# Changing a nanobody against a Lactiplantibacillus plantarum hemagglutinin

The target is a hemagglutinin from Lactiplantibacillus plantarum, possibly a single domain of it.

Target sequence: MWDDVKPTQPDNPKSKIPKSFELDVNGEKIWVNPNATKHMVEYSRRKVIPEGEITESQKITEQQLLTSLRAAVKEAMSRGYTYEVPIRIDNWELIFSSPRRVGQLPVLIHARYIP

Starting nanobody, numbered sequentially along the chain: EVQLQASGGGLVQAGGSLRLSCAASGRTLSFHPTAWFRQAPGKEREFVTAINWNGRRTSYTDSVKGRFTISRDNAKNTVYLEMNSLKPEDTAVYYCATTRGGFGVNSNIERYIAYWGQGTQVTVSS

Here is the predicted structure of the unmutated complex.
């Protein structure tokens, strides 16, 4: 699981989820940007203790979110998707954007978990 | 303004080879999957093959596996279809097509096709 996540910025505050990262889905990579990760962190952060330390429950939640996100992205890749158009897969709302330049990765610009 | 130009068709004897090209203008193929479809006289258009944006994943309909190869040259904004061991049943107009989106290198890609080329005729004689 963590082998599929390559951080490209430091972790979000009070989270183990990087502000941005490359996600590997069976050798296909996307870049998950800060806008996408903020919603994931908002969902998991309510498990933080008063001193701002990450609970074991939050660590488990974040692992489950990343595993679930990878599965949802895998399904989106299998179906195909239109850039800039929301797609709903399982409990995820996702929006992908095209690479900014030739040679750059497609971007996951929105990833909201809605149980 | 988006144009896909398919070329390279012609008449060939069974067992022969052809190479089709799909060149794009007004769109960067390296951001999108590209697919080949074909339509024989009196039949519905069918999926032949697709390649993802970076060229690392491909899919083929069963009848062409091992005989056809899709590839891309992003510097030339062009996708190719190498057709070997051609059979009379491969006779069709071949169309290249692309999407407004990302992945989708299977027959489901047809639902997401936004742009079609005009096609190129392939005729395989016995």
């Amino acid at each position: 699981m963590w082998d599929d996540v390559k951080p490209t910025q430091p972790d979000n505050p009070k989270s183990k989820i990087p502000k941005s990262f490359e996600l590997d889905v069976n050798g296909e990579k996307i870049w998950v940007n800060p806008n996408a990760t903020k919603h994931m962190v908002e969902y998991s952060r309510r498990k933080v203790i008063p001193e701002g330390e990450i609970t074991e429950s939050q660590k488990i939640t974040e692992q489950q979110l990343l595993t679930s996100l990878r599965a949802a992205v895998k399904e989106a890749m299998s179906r195909g998707y239109t850039y800039e158009v929301p797609i709903r897969i399982d409990n995820w709302e996702l929006i992908f954007s095209s690479p900014r330049r030739v040679g750059q990765l497609p971007v996951l610009i929105h990833a909201r978990y809605i149980p | 303004e988006v144009q896909l130009q398919a070329s390279g068709g012609g008449l060939v004897q069974a067992g022969g080879s052809l190479r089709l090209s799909c060149a794009a203008s007004g769109r960067t193929l390296s951001f999108h999957p590209t697919a080949w479809f074909r339509q024989a006289p009196g039949k519905e258009r069918e999926f032949v093959t697709a390649i993802n944006w970076n060229g690392r994943r491909t899919s083929y309909t069963d009848s062409v596996k091992g005989r056809f190869t899709i590839s891309r040259d992003n510097a030339k904004n062009t996708v190719y279809l190498e057709m070997n061991s051609l059979k009379p049943e491969d006779t069709a107009v071949y169309y290249c097509a692309t999407t407004r989106g990302g992945f989708g290198v299977n027959s489901n890609i047809e639902r997401y096709i936004a742009y079609w080329g005009q096609g190129t005729q392939v005729t395989v004689s016995s």

All structures and binding outcomes here are computed predictions, not laboratory measurements.

## Design 1: W53->H

The binder's W53, in CDR2, packs against target L105 and P106. What happens when it becomes histidine?

Prediction: The design ranks better than the starting sequence. H53 keeps only the P106 contact. A smaller, more polar ring may suit this spot, though the contacts do not explain the gain. This design becomes the parent sequence.

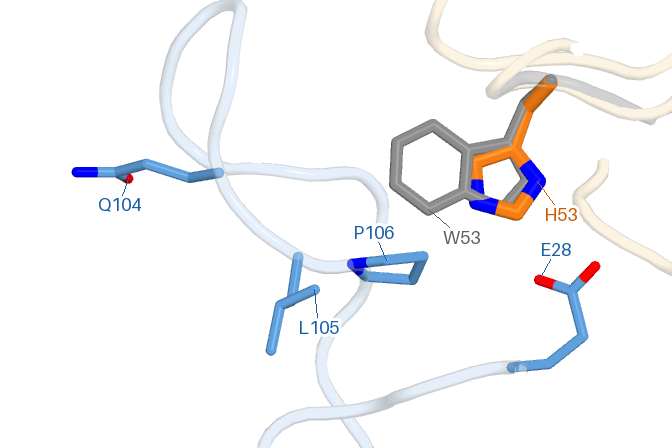
W53->H beside target L105 and P106, with the old side chain gray, the new one orange and target residues blue. The close-ups each come from a single predicted structure, whose polar contacts are dashed; the description keeps to bonds found in a majority of the models.

## Design 2: Y112->L

In CDR3, the binder's Y112 rests against target R79 and G80, at the end of a helix, and hydrogen-bonds to the R79 backbone. How does leucine compare?

Prediction: Leucine comes out ahead. L112 touches only G80, so the hydrogen bond appears dispensable, and a compact nonpolar group may fit well against glycine. The change joins H53 in the parent sequence.

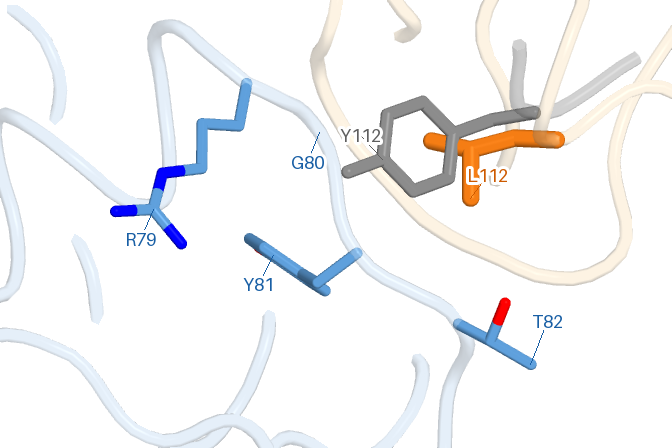
Y112->L with target R79, G80 and Y81.

## Design 3: F103->S

The binder's F103, in CDR3, lays its ring against target E28, M77 and Y81. What does a small, polar serine do here?

Prediction: The design ranks about level with the parent sequence, which stays as it is. S103 still touches M77 and Y81 and forms a hydrogen bond to E28. Elsewhere, binder N54 loses its hydrogen bond to E28, and binder R57 its bond to the target N26 backbone. The new polar contact may offset these losses and the missing ring.

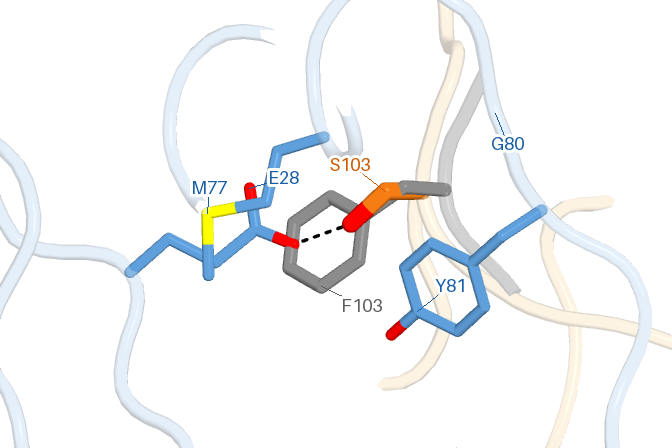
F103->S with target E28, M77 and Y81.

## Design 4: R57->I

The binder's R57, in CDR2, packs against target E28, a strand residue, and forms a salt bridge with it. It also hydrogen-bonds to the target N26 backbone. How does isoleucine fare?

Prediction: It ranks better. I57 keeps the packing against E28 without either polar bond, while binder H53 loses touch with target P106. Possibly a less flexible side chain provides that packing at a lower cost. The parent sequence now carries H53, I57 and L112.

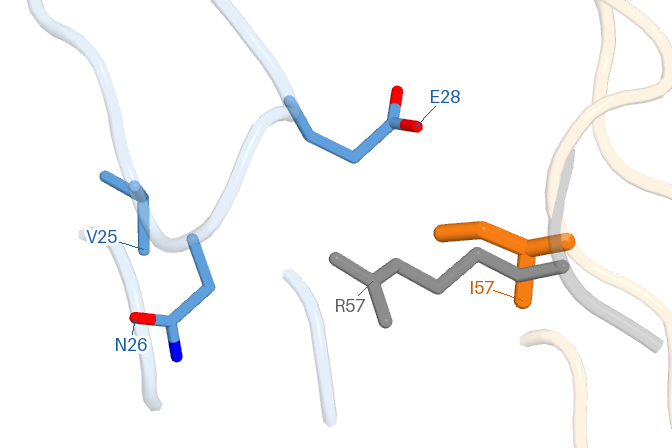
R57->I with target V25, N26 and E28.

## Design 5: G104->Y

The binder's G104, in CDR3, makes a backbone-to-backbone hydrogen bond with M77 in the target's helix. What follows from putting tyrosine there?

Prediction: The design falls far behind the parent sequence. Y104 only grazes M77, and the hydrogen bond is gone. Glycine probably permits a close approach or a backbone shape that a side chain hinders.

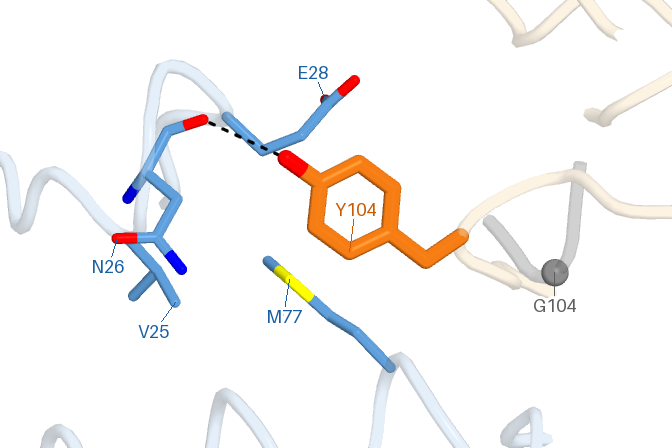
G104->Y near target E28 and M77, with the old binder laid onto the new pose.

## Design 6: G104->A

Alanine adds just a methyl group to binder G104, whose backbone bonds to target M77. Where does this design rank?

Prediction: It ranks far worse than the parent sequence. A104 retains the hydrogen bond, so the contacts alone do not account for the drop. Even a methyl may crowd the helix or strain a turn that favors glycine.

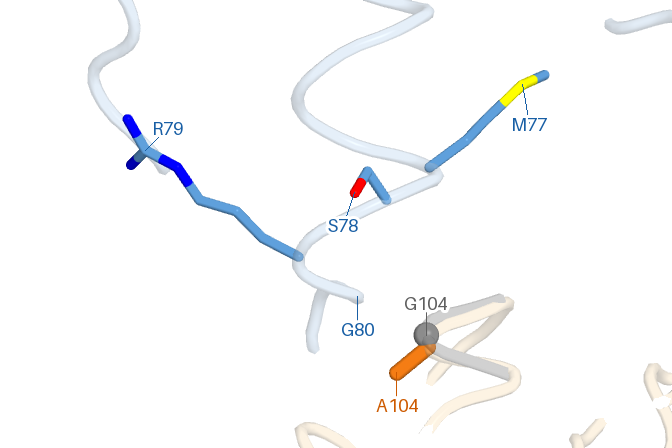
G104->A with target M77, S78, R79 and G80.

## Design 7: G102->W

The backbone of binder G102, also in CDR3, hydrogen-bonds to the backbone of Y81 in a target loop. What is the effect of tryptophan?

Prediction: Tryptophan comes out far behind. W102 keeps the bond and packs against target E28, M77 and Y81, all of which binder F103 stops touching. The new ring seems to displace its neighbor. Binder H53 regains target P106, and binder R56 and N106 add backbone contacts at target G27 and S78, but these do not compensate.

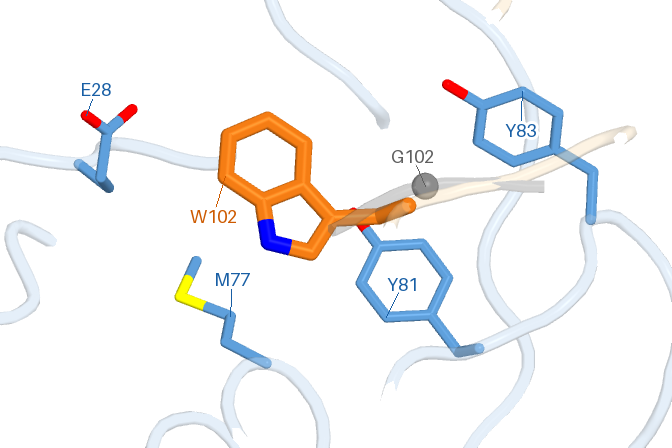
G102->W with target E28, M77, Y81 and Y83.

## Design 8: R56->Q

In the parent sequence, the binder's CDR2 residue R56 forms a salt bridge with target E28. How does neutral glutamine compare?

Prediction: The design ranks far worse. Q56 hardly reaches E28, although binder H53 meets target P106 again. The likely cost is the missing charge pair, since glutamine is shorter than arginine and cannot balance a carboxylate.

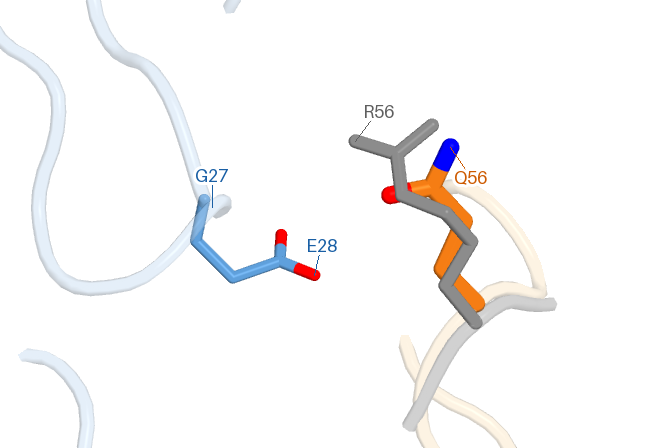
R56->Q with target G27 and E28.

## Design 9: F31->V

In CDR1, the binder's F31 packs against target loop residues P99, R101 and V102, while its backbone hydrogen-bonds to target Y83. What happens with valine?

Prediction: Valine lands far behind the parent sequence. V31 keeps the Y83 bond and the P99 contact but loses R101 and V102, suggesting that this patch needs a broad side chain. Binder H53 returns to target P106 and binder R111 bonds to the target R79 backbone, without making up the difference.

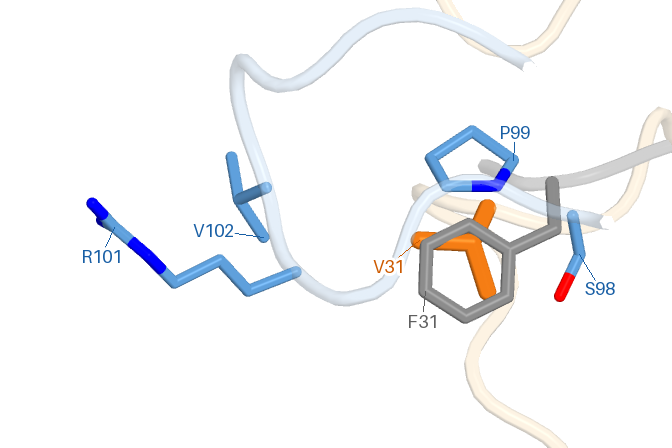
F31->V with target P99, R101 and V102.

## Design 10: R56->E

This change reverses the charge of binder R56, the salt-bridge partner of target E28. How does the design fare?

Prediction: It ranks far worse than the parent sequence. E56 puts a negative charge close to E28, and binder N106 loses its hydrogen bond to the target S78 backbone. Together with the glutamine result, this points to a need for positive charge at 56, with repulsion probably an added cost here.

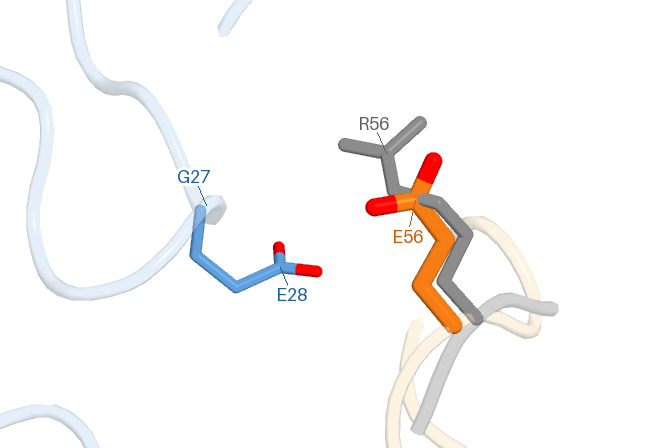
R56->E with target G27 and E28.

## Design 11: R100->Y

The binder's R100, in CDR3, meets target Y83 through a hydrogen bond between their backbones. What does tyrosine do in its place?

Prediction: The design comes out far behind. Y100 preserves the bond and packs against Y83, while binder N52 bonds to target E28 and binder H53 touches target P106. However, binder F103 loses target E28, M77 and Y81. The new ring may reshape CDR3 at the expense of more valuable packing.

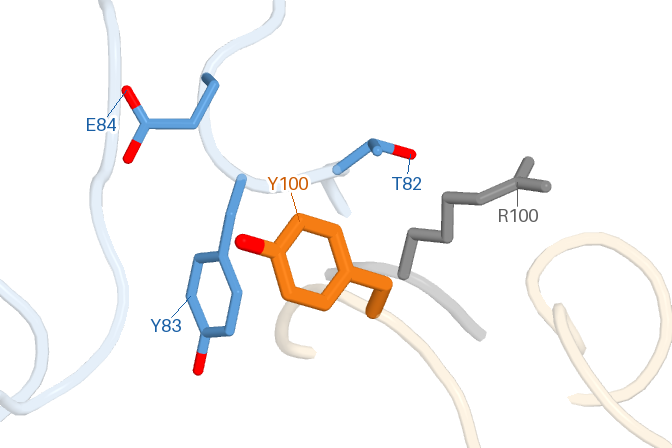
R100->Y with target T82, Y83 and E84.

## Design 12: F103->L

Leucine is nonpolar like binder F103, which spans target E28, M77 and Y81, but has no ring. How does it rank?

Prediction: It ranks worse than the parent sequence. L103 touches only M77, while binder R56 gains a hydrogen bond to the target G27 backbone. Serine held level in an earlier parent sequence while bonding to E28, so leucine may suffer from offering neither the ring's reach nor a polar substitute.

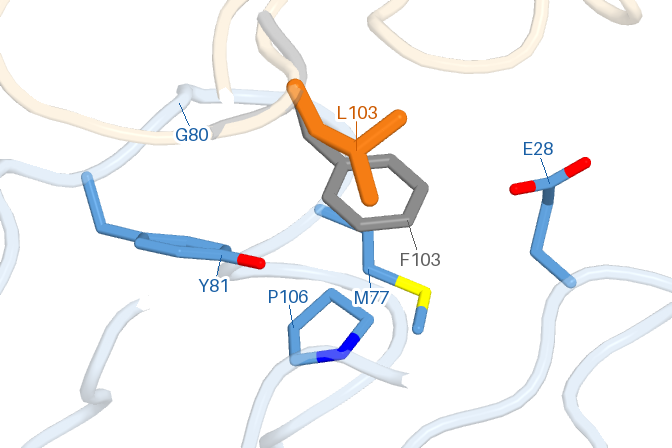
F103->L with target E28, M77 and Y81.

## Design 13: F103->V

Valine is shorter still and branches next to the backbone. What happens when it takes the place of binder F103 against target E28, M77 and Y81?

Prediction: This design trails the parent sequence by a wide margin. V103 touches M77 and Y81 but, like leucine, misses E28, which may contribute to both declines. The contacts do not explain why valine falls further.

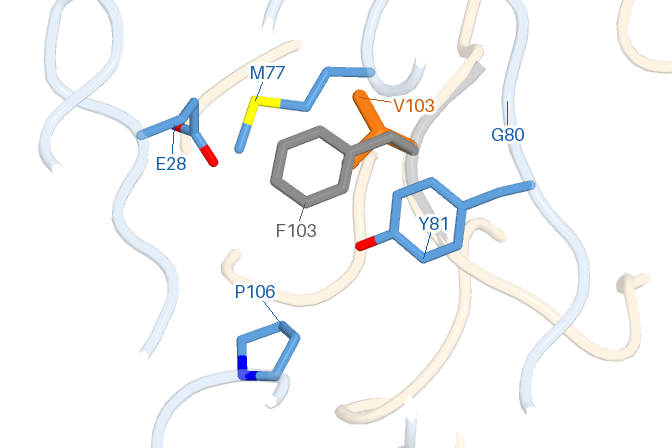
F103->V with target E28, M77 and Y81.

## Design 14: T28->V

The binder's T28, in CDR1, only brushes target V102. Valine has a similar shape, with a methyl replacing the hydroxyl. What is the result?

Prediction: The design ranks far worse than the parent sequence. Binder V28 has no lasting target contact, and binder F103 comes away from target E28, M77 and Y81. Binder H53 gains target P106, and binder R56 adds contacts with target G27 and E28. The loss at F103 may be the cost, but the contacts do not show how a CDR1 change causes it.

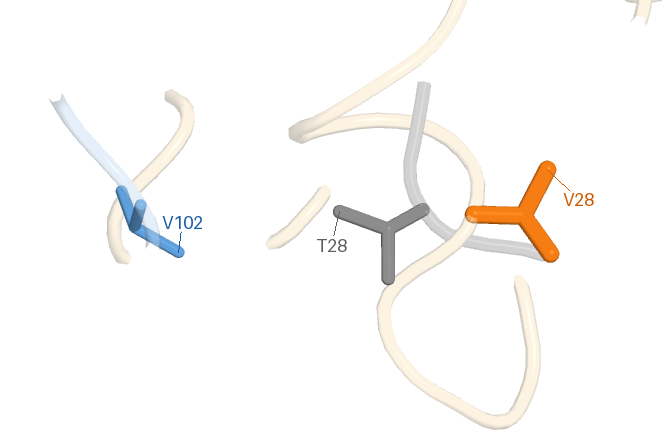
Binder T28->V with target V102.

## Design 15: G104->E

Glutamate brings length and negative charge to binder G104, where the backbone bonds to target M77. How does it compare?

Prediction: Glutamate comes out far behind the parent sequence. The modelled complex is too uncertain for its contacts to be read. With aromatic, small and acidic replacements all ranking far worse, the position probably depends on glycine itself.

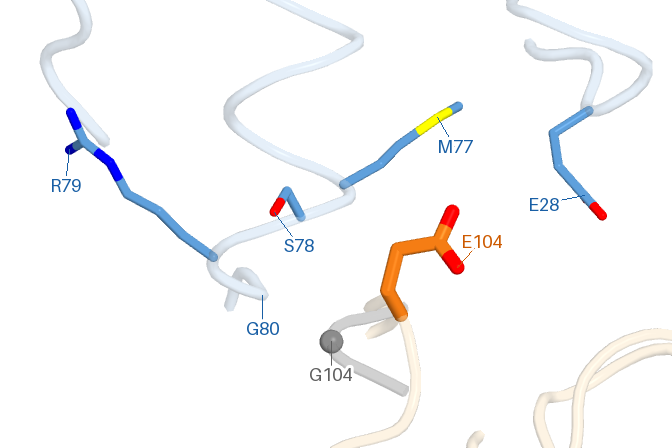
G104->E with target M77, S78 and R79.

## What this target wants from a binder

The best design is design 4, which carries W53->H, Y112->L and R57->I. It ranks far better than the starting sequence, and its predicted interface is confident.

Final sequence: EVQLQASGGGLVQAGGSLRLSCAASGRTLSFHPTAWFRQAPGKEREFVTAINHNGRITSYTDSVKGRFTISRDNAKNTVYLEMNSLKPEDTAVYYCATTRGGFGVNSNIERLIAYWGQGTQVTVSS

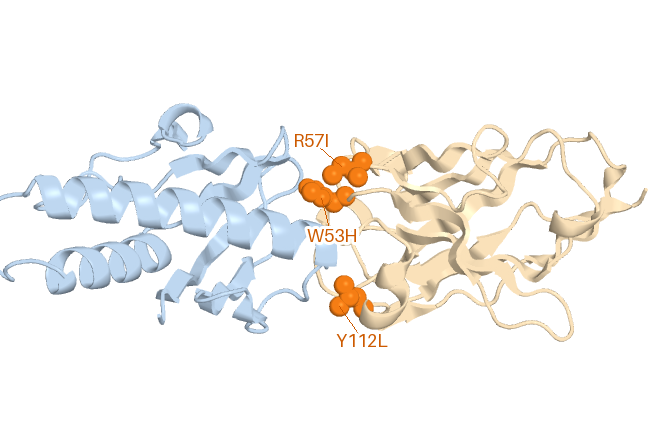
The whole final complex, with the target pale blue, the binder pale orange and side chains that differ from the start as orange spheres.

The predictions favor a CDR3 that follows the target's backbone closely, with binder R100, G102, G104 and N106 hydrogen-bonding to target Y83, Y81, M77 and S78, respectively. They favor keeping both glycines, especially G104. Binder position 103 appears to need contact with target E28 as well as M77 and Y81, which phenylalanine supplies by packing and serine, in an earlier parent sequence, with a hydrogen bond.

Around target E28, the favored CDR2 has a positive charge at 56, a hydrogen bond from N54 and nonpolar packing from I57. In CDR1, a broad ring at 31 covers target P99, R101 and V102, while H32 rests against target Y83. At the binder's 53 and 112, the smaller histidine and leucine are preferred to the original rings.

The changes to avoid, by these predictions, are a side chain at binder 104, large rings at 100 or 102, leucine or valine at 103, glutamine or glutamate at 56, and valine at 28 or 31. Added contacts are no guarantee of better predicted binding, particularly when they come at the expense of F103's packing.